Design review of a minibinder against a Falsirhodobacter head-tail adaptor protein

The target was a head-tail adaptor protein from Falsirhodobacter, or possibly one domain of it.

Target sequence: MRMNRPLTLETPMDLPDGMGGVRRQWRALGRLWGDVSAGTVREVSGVYRVSVRVRVRAVPEGSASRPMRGQRLRDGTRAFRIRAVTDEGENLICHAEEET

Starting binder, 75 residues: MSLREVLLEIVAALQSNDLERFKRAYAEFKRQTEGIDLEVVNGLREFFDDALRTGNLLFIHFSPGQADDVIEQIN

Predicted starting complex, target first:
């Protein structure tokens, strides 16, 4: 499987909403070259969920551009919420769910 | 200059945050790939166009190994 897609890594930020609470925003951390596998669709309690794997070249631990659980990868209008990251040699595999 | 050497020049320009070097290398990439309609090439055009739009070359992560992978996909 070959990396052929530009992806944006985003991290969640909680910002004050001016009323004593917070709201979630997403901040871009970097652009990565990667590969998005075909998604698998599951129905869980009447809700469709699409699981995908996103492969990117490994980035050193501590780097701001290393994907982590809780972040998301964006491919244009498609967003993939990262649930787990595993090492595969020189690559990282981001186990993600597509957001609609 | 081969397409591989052009891609490596792009990598060097990105890693050194050298915008003028990047512009020259990317212009040559576009010239050598003119008319090629491969998914990997179209993806690279989008990727490198984003570098021009943002002006922040360190924001774009592309490596020599990925350049080699691209050349393998084209050949």
């Amino acid at each position: 499987m070959r990396m052929n897609r530009p992806l944006t890594l985003e991290t969640p930020m909680d910002l004050p909403d001016g009323m004593g609470g917070v709201r979630r925003q997403w901040r871009a951390l970097g652009r990565l070259w990667g590969d998005v596998s075909a998604g698998t669709v599951r129905e869980v309690s009447g809700v469709y969920r699409v699981s995908v794997r996103v492969r990117v070249r490994a980035v050193p631990e501590g780097s701001a551009s290393r994907p982590m659980r809780g972040q998301r990868l964006r491919d244009g209008t498609r967003a993939f919420r990262i649930r787990a990251v595993t090492d595969e040699g020189e690559n990282l595999i981001c186990h993600a769910e597509e957001e609609t | 200059m081969s397409l591989r050497e052009v891609l490596l020049e792009i990598v060097a320009a990105l890693q050194s945050n050298d915008l003028e070097r990047f512009k020259r290398a990317y212009a040559e990439f576009k010239r050598q790939t003119e008319g090629i309609d491969l998914e990997v090439v179209n993806g690279l055009r989008e990727f490198f166009d984003d570098a021009l739009r943002t002006g922040n070359l360190l924001f774009i992560h592309f490596s020599p190994g990925q350049a080699d992978d691209v050349i393998e996909q084209i050949n």

The site comprised the target's strand residues P6, A28 through W33, and R57, together with loop residues R2, M3, N4 and S65. The binder met it with its third and fourth helices and the loop between them. All structures and outcomes here were predicted by a model, and none was checked by experiment. Each design was made from the best one so far, the incumbent, and compared with it.

The first design carried S2->E/I60->F, and its predicted affinity exceeded that of the starting binder. Binder position 2 made no steady target contact in either form. Position 60, in the loop between the two helices, lay against target R31 before and after. An aromatic ring can offer arginine a broad, flat face, which may explain the gain, though the swaps were not tried separately. Both were carried forward.

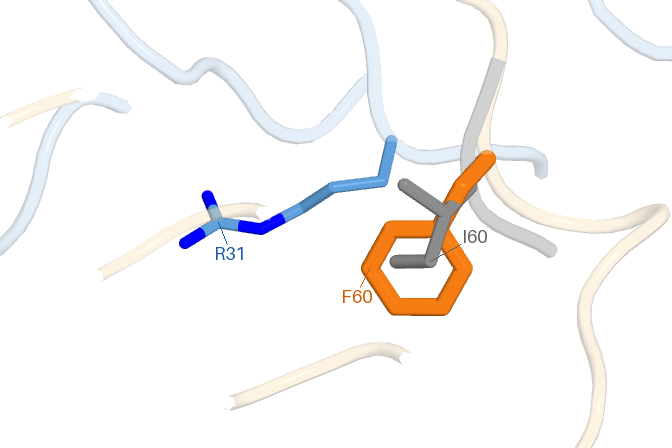
The I60->F swap beside target R31, with the old side chain in gray, the new one in orange and the target in blue. Only one of the repeated predictions is pictured each time, with dashes for its possible hydrogen bonds; the discussion ignores those that don't recur across predictions.

The L44->S/F47->Y change in helix 3 greatly decreased the binder's predicted affinity. In the incumbent, L44 rested on target W33, while F47 fitted among target P6, R31, L32 and W33. The variant could not be placed reliably on the target, so its contacts were unknown. Both swaps brought a hydroxyl to a largely nonpolar patch, and serine also removed bulk, so either could have been responsible.

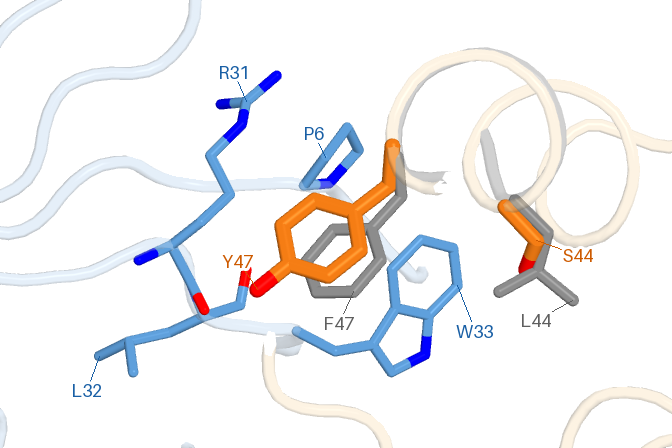
L44->S/F47->Y laid onto the earlier design's pose, with target P6, R31, L32 and W33.

Next came E46->D/S63->N, whose modelled binding was weaker than the incumbent's. Binder E46, on helix 3, had touched target P6 and formed a salt bridge with target R31. Aspartate kept the charge but held no steady contact, probably because it is one carbon shorter. Binder loop position 63 lay against target R57 either way, so the visible loss was at 46, although the pairing left the cause open.

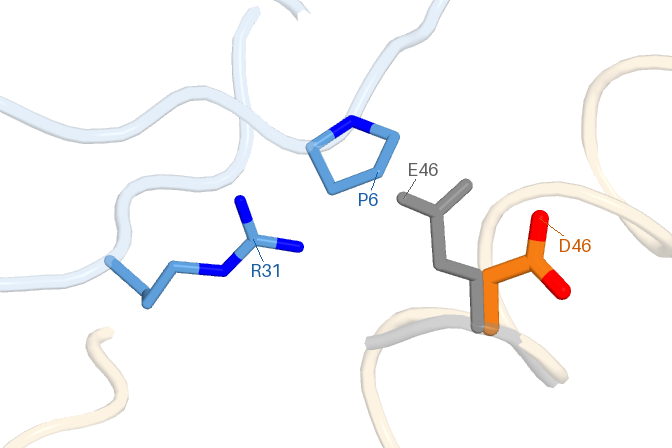
The E46->D swap with target P6 and R31.

Carrying F47->D/F60->D, the modelled complex appeared far less stable than the incumbent, and no dependable pose emerged. Both binder rings had contacted target R31, with F47 also reaching target P6, L32 and W33. Acids might seem natural partners for an arginine, but the result suggested that charge could not replace the lost packing.

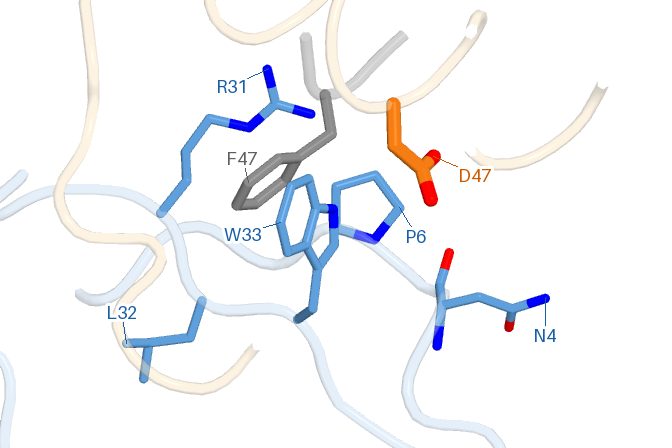
The F47->D swap with target N4, P6, R31, L32 and W33.

The L44->D/E46->S change was predicted to hurt badly. Binder position 44 left target W33 for a salt bridge with target R2, and S46 kept neither the P6 contact nor the R31 salt bridge. Binder F47 also lost target P6 and L32, and binder E39 lost its salt bridge to target R5. The new charge pair apparently did not make up for a loosening along helix 3.

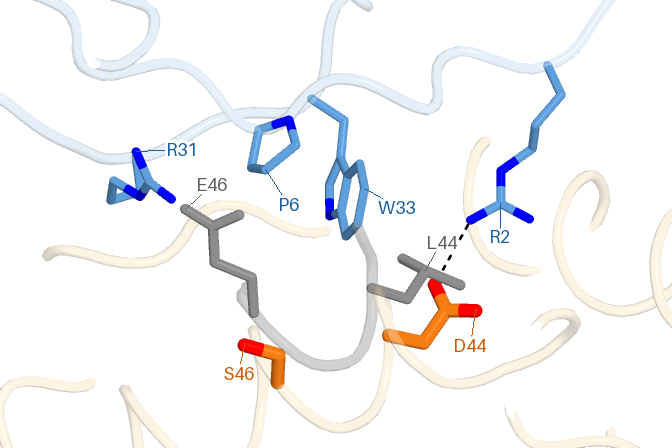
L44->D/E46->S with target R2, P6, R31 and W33.

For the single swap I74->A, the computed verdict was detrimental. Neither residue at this position near the end of helix 4 made steady contact with the target, so the contacts did not explain the result. The isoleucine may have supported the binder's own fold.

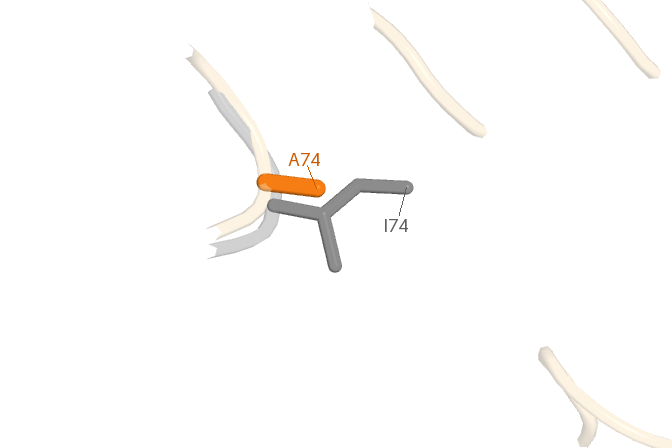
The I74->A swap, with no target residue close enough to be drawn.

The predicted affinity conferred by E46->I/F59->H trailed the incumbent's by a wide margin. In the binder loop, F59 had lain along target A28, L29, G30 and R31. Histidine preserved the backbone hydrogen bond to R31 but packed only against L29 and G30. Binder I46 could form no salt bridge and merely grazed target P6 and R31. The smaller, more polar ring plausibly covered the strand less well, but this design could not apportion the loss.

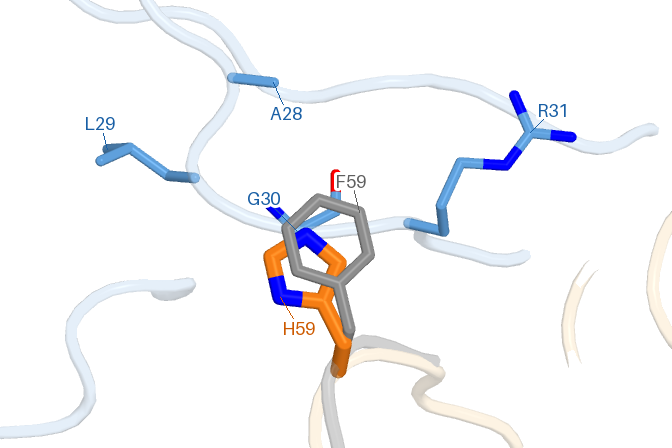
The F59->H swap with target A28, L29, G30 and R31.

Within the binder, F62->I/V70->L sharply decreased the expected affinity. Loop position 62 stayed against target W33, and position 70 on helix 4 went from brushing W33 to packing against both it and target N4. Elsewhere, however, binder E46 and F47 lost target P6, and E46 lost its salt bridge to target R31. Reshaping the side chains around W33 may have shifted helix 3 out of position.

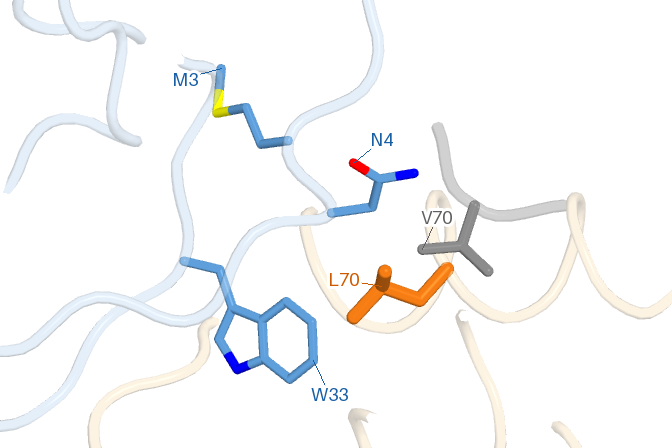
The V70->L swap with target M3, N4 and W33.

The E39->L/F62->M design followed, and its predicted binding was much weaker than the incumbent's. Binder E39, on helix 3, had contacted target M3 and paired with target R5, whereas leucine found no steady partner. Binder M62 still met target W33. Binder Q15 and H61 picked up target R57, and binder S63 hydrogen-bonded to target N91, but binder E46 lost target P6 and binder F59 lost target A28 and L29. This looked like a shift toward R57 at the expense of more useful packing.

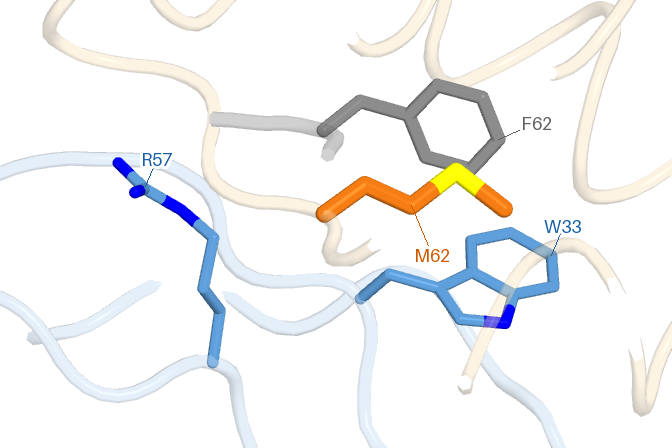
The F62->M swap with target W33 and R57.

With F59->Q/G65->K, the computed complex appeared much less stable than the incumbent. Binder Q59 retained the backbone hydrogen bond to target R31 but none of the ring's packing along the strand. On helix 4, G65 had hydrogen-bonded through its backbone to target R57, while lysine only skimmed target N91. Binder V40 gained target W33, and binder E46 lost target P6. Each swap removed an interaction, so neither could take the blame alone.

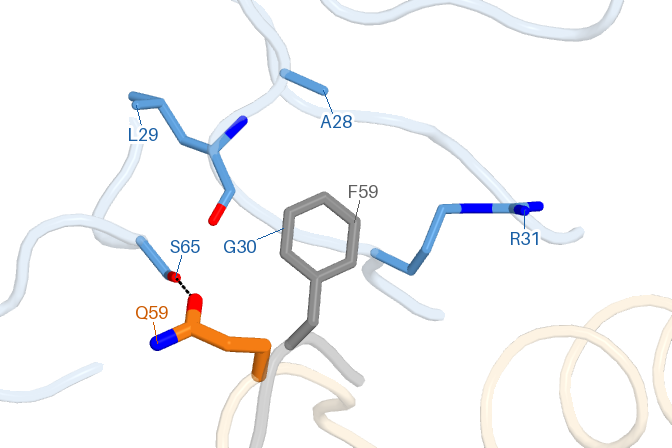
The F59->Q swap with target A28, L29, G30, R31 and S65.

On its own, F59->D seemed in the model to hurt severely. The binder no longer had a trustworthy placement, so no new contacts could be read. This swap isolated position 59, and together with the histidine and glutamine designs it suggested that target A28 through R31 favored a large nonpolar side chain lying across it.

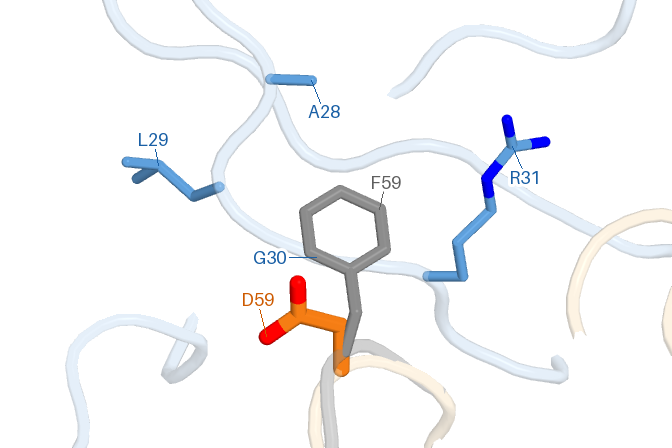
The F59->D swap with target A28, L29, G30 and R31.

The computed verdict on E46->K/H61->N was strongly detrimental. Binder K46 hardly reached target P6 and put a positive charge where glutamate had paired with target R31. In the binder loop, N61 kept the histidine's hydrogen bonds to target R31 and S65 and its contact with target L32. It added a hydrogen bond to the R31 backbone but stopped packing against S65. Charge repulsion, the loss of the ring, or both may have caused the drop.

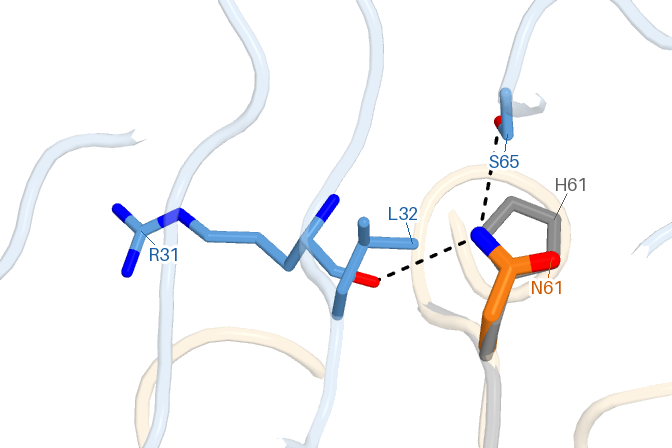
The H61->N swap with target R31, L32 and S65.

The affinity predicted for L44->D alone fell far short of the incumbent's. The leucine that had leaned on target W33 was gone, and the model found no convincing arrangement of the complex. This swap was therefore damaging even without E46->S, its earlier partner. A short, charged side chain was presumably a poor match for the tryptophan ring.

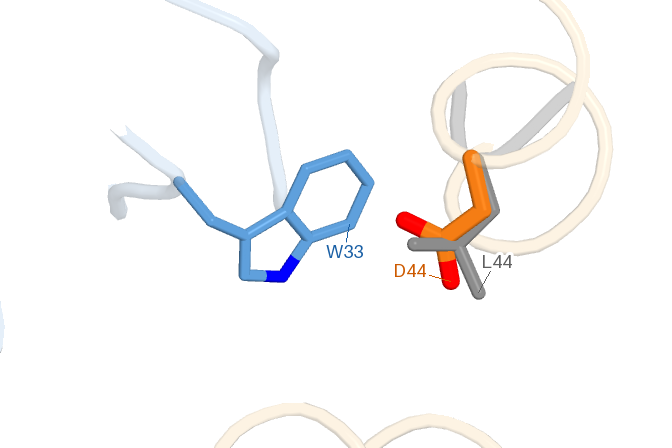
L44->D laid onto the earlier design's pose, with target W33.

The F62->M/Q66->Y change decreased the binder's modelled affinity. This time M62 had no steady target contact. On helix 4, Y66 still touched target W33, but traded the glutamine's hydrogen bond to the W33 backbone for one to the backbone of target M3, against which it also packed. Binder E46 lost target P6 and R31, and binder H61 lost target L32. Reaching M3 seemed not to repay these losses.

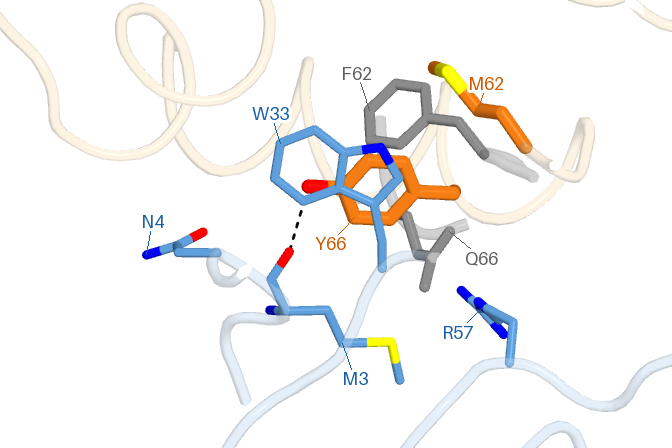
F62->M/Q66->Y with target M3, N4, W33 and R57.

Next came F47->M, whose predicted binding was stronger than the incumbent's. Methionine kept the contacts with target P6, R31 and W33 and gave up L32, while binder V40 came into contact with W33. A flexible, nonpolar side chain may have let helix 3 settle differently while still filling the patch. This design became the incumbent.

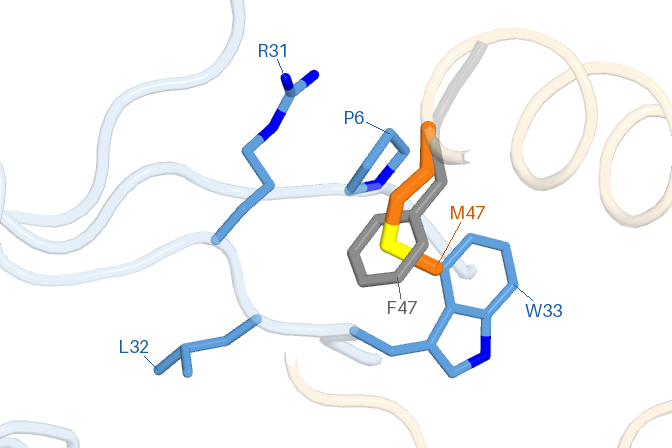
The F47->M swap with target P6, R31, L32 and W33.

Carrying M47->F/Q66->D, the modelled complex appeared more stable than that incumbent, and replaced it. The restored F47 regained target L32. Binder D66 stayed against target W33 and R57 without the glutamine's hydrogen bond to the W33 backbone, and binder D69 gained packing and a salt bridge with target R2. The design differed only by Q66->D from the earlier F47 incumbent, which pointed to aspartate as the useful swap. Its negative charge probably suited the arginines facing helix 4.

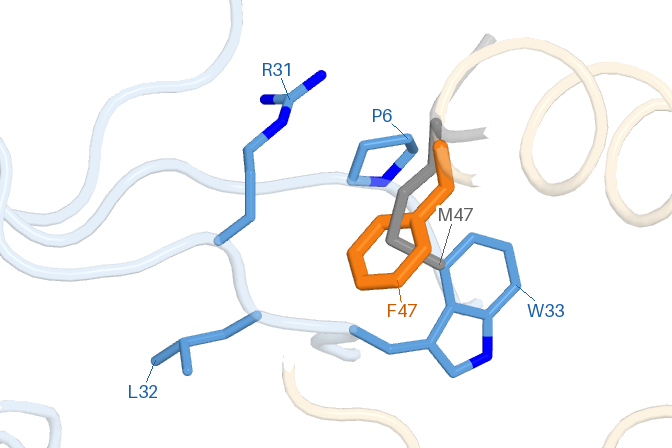
The M47->F swap with target P6, R31, L32 and W33.

On this background, F47->D was predicted to hurt greatly. Aspartate touched target P6 and formed a salt bridge with target R31, but abandoned L32 and W33. Binder E46 and D50 lost their own salt bridges to R31, and E46 also lost P6. New contacts from binder E39, H61 and S63 to target R5, R31 and R57, respectively, did not compensate. The added acid seemed to compete for an arginine that already had partners while leaving nonpolar surface uncovered.

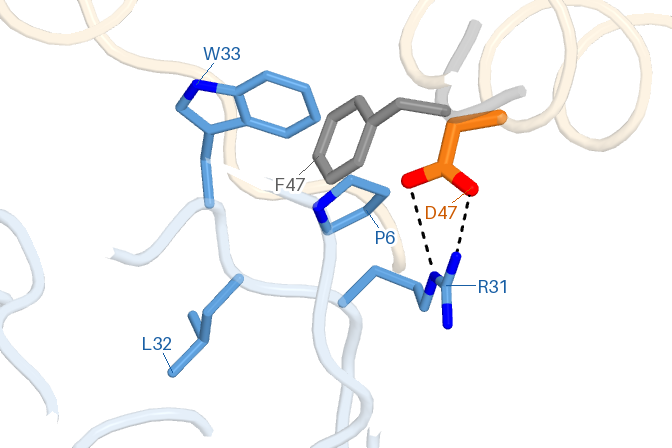
The F47->D swap with target P6, R31, L32 and W33.

For E46->I alone, the computed verdict was inconsequential, and the incumbent stayed. Isoleucine held target P6 without the R31 salt bridge. Binder E39 and V40 gained target N4, and E39 paired with target R5, while binder D69 lost target R2 and binder V70 lost target W33. The salt bridge at 46 thus looked dispensable here. That made F59->H the likelier cause of the earlier E46->I/F59->H loss, although the backgrounds differed at position 66.

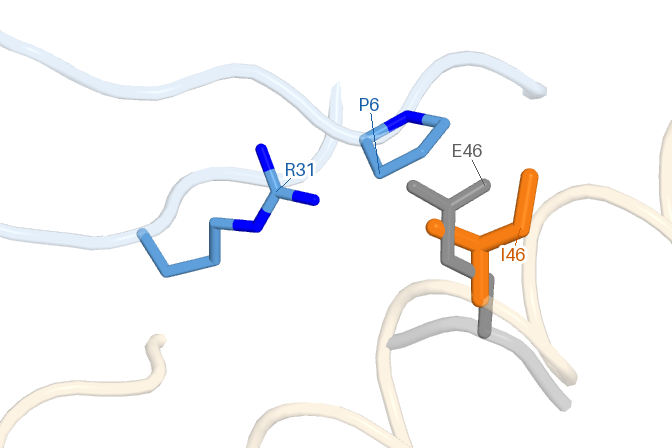
The E46->I swap with target P6 and R31.

The best design overall was the one produced by M47->F/Q66->D, whose net changes from the start were S2->E/I60->F/Q66->D. It was predicted to bind far better than the starting binder, and its interface was modelled with confidence.

Final sequence: MELREVLLEIVAALQSNDLERFKRAYAEFKRQTEGIDLEVVNGLREFFDDALRTGNLLFFHFSPGDADDVIEQIN

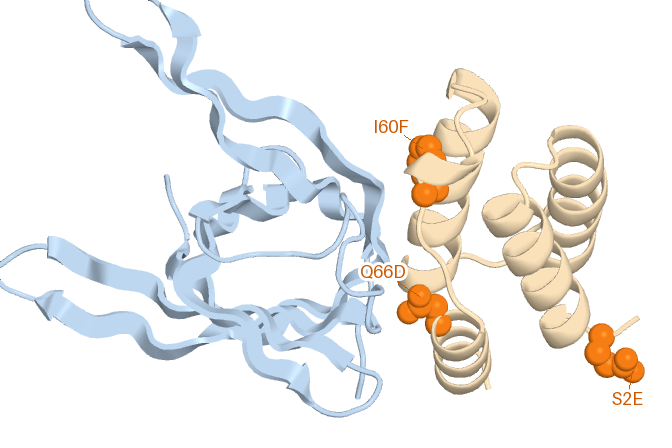
The final complex, with the target in pale blue, the binder in pale orange and the side chains that differ from the start as orange spheres.

The predictions favored a binder that covered target P6 and the A28 to W33 strand with nonpolar side chains. On helix 3, that meant leucine at 44 against target W33 and phenylalanine or methionine at 47, though methionine was never tried with D66. In the binder loop, it meant phenylalanine at 59, with the backbones of F59 and H61 hydrogen-bonded to target R31. The best design also held F60 against target R31, H61 against target L32 and S65, and F62 against target W33, but these positions were varied only in paired swaps.

Around that core, the predictions favored acidic binder residues facing the target's arginines: D50 at R31, D66 and D69 at R57, and D69 and E72 at R2. Of these, only position 66 was varied. Binder position 46 accepted glutamate or isoleucine, each in contact with target P6, and I74 was worth keeping despite making no steady target contact. The swaps to avoid were polar ones at binder positions 44, 47 and 59, above all aspartate, and those that won new peripheral contacts while loosening the packing on target P6 and the strand.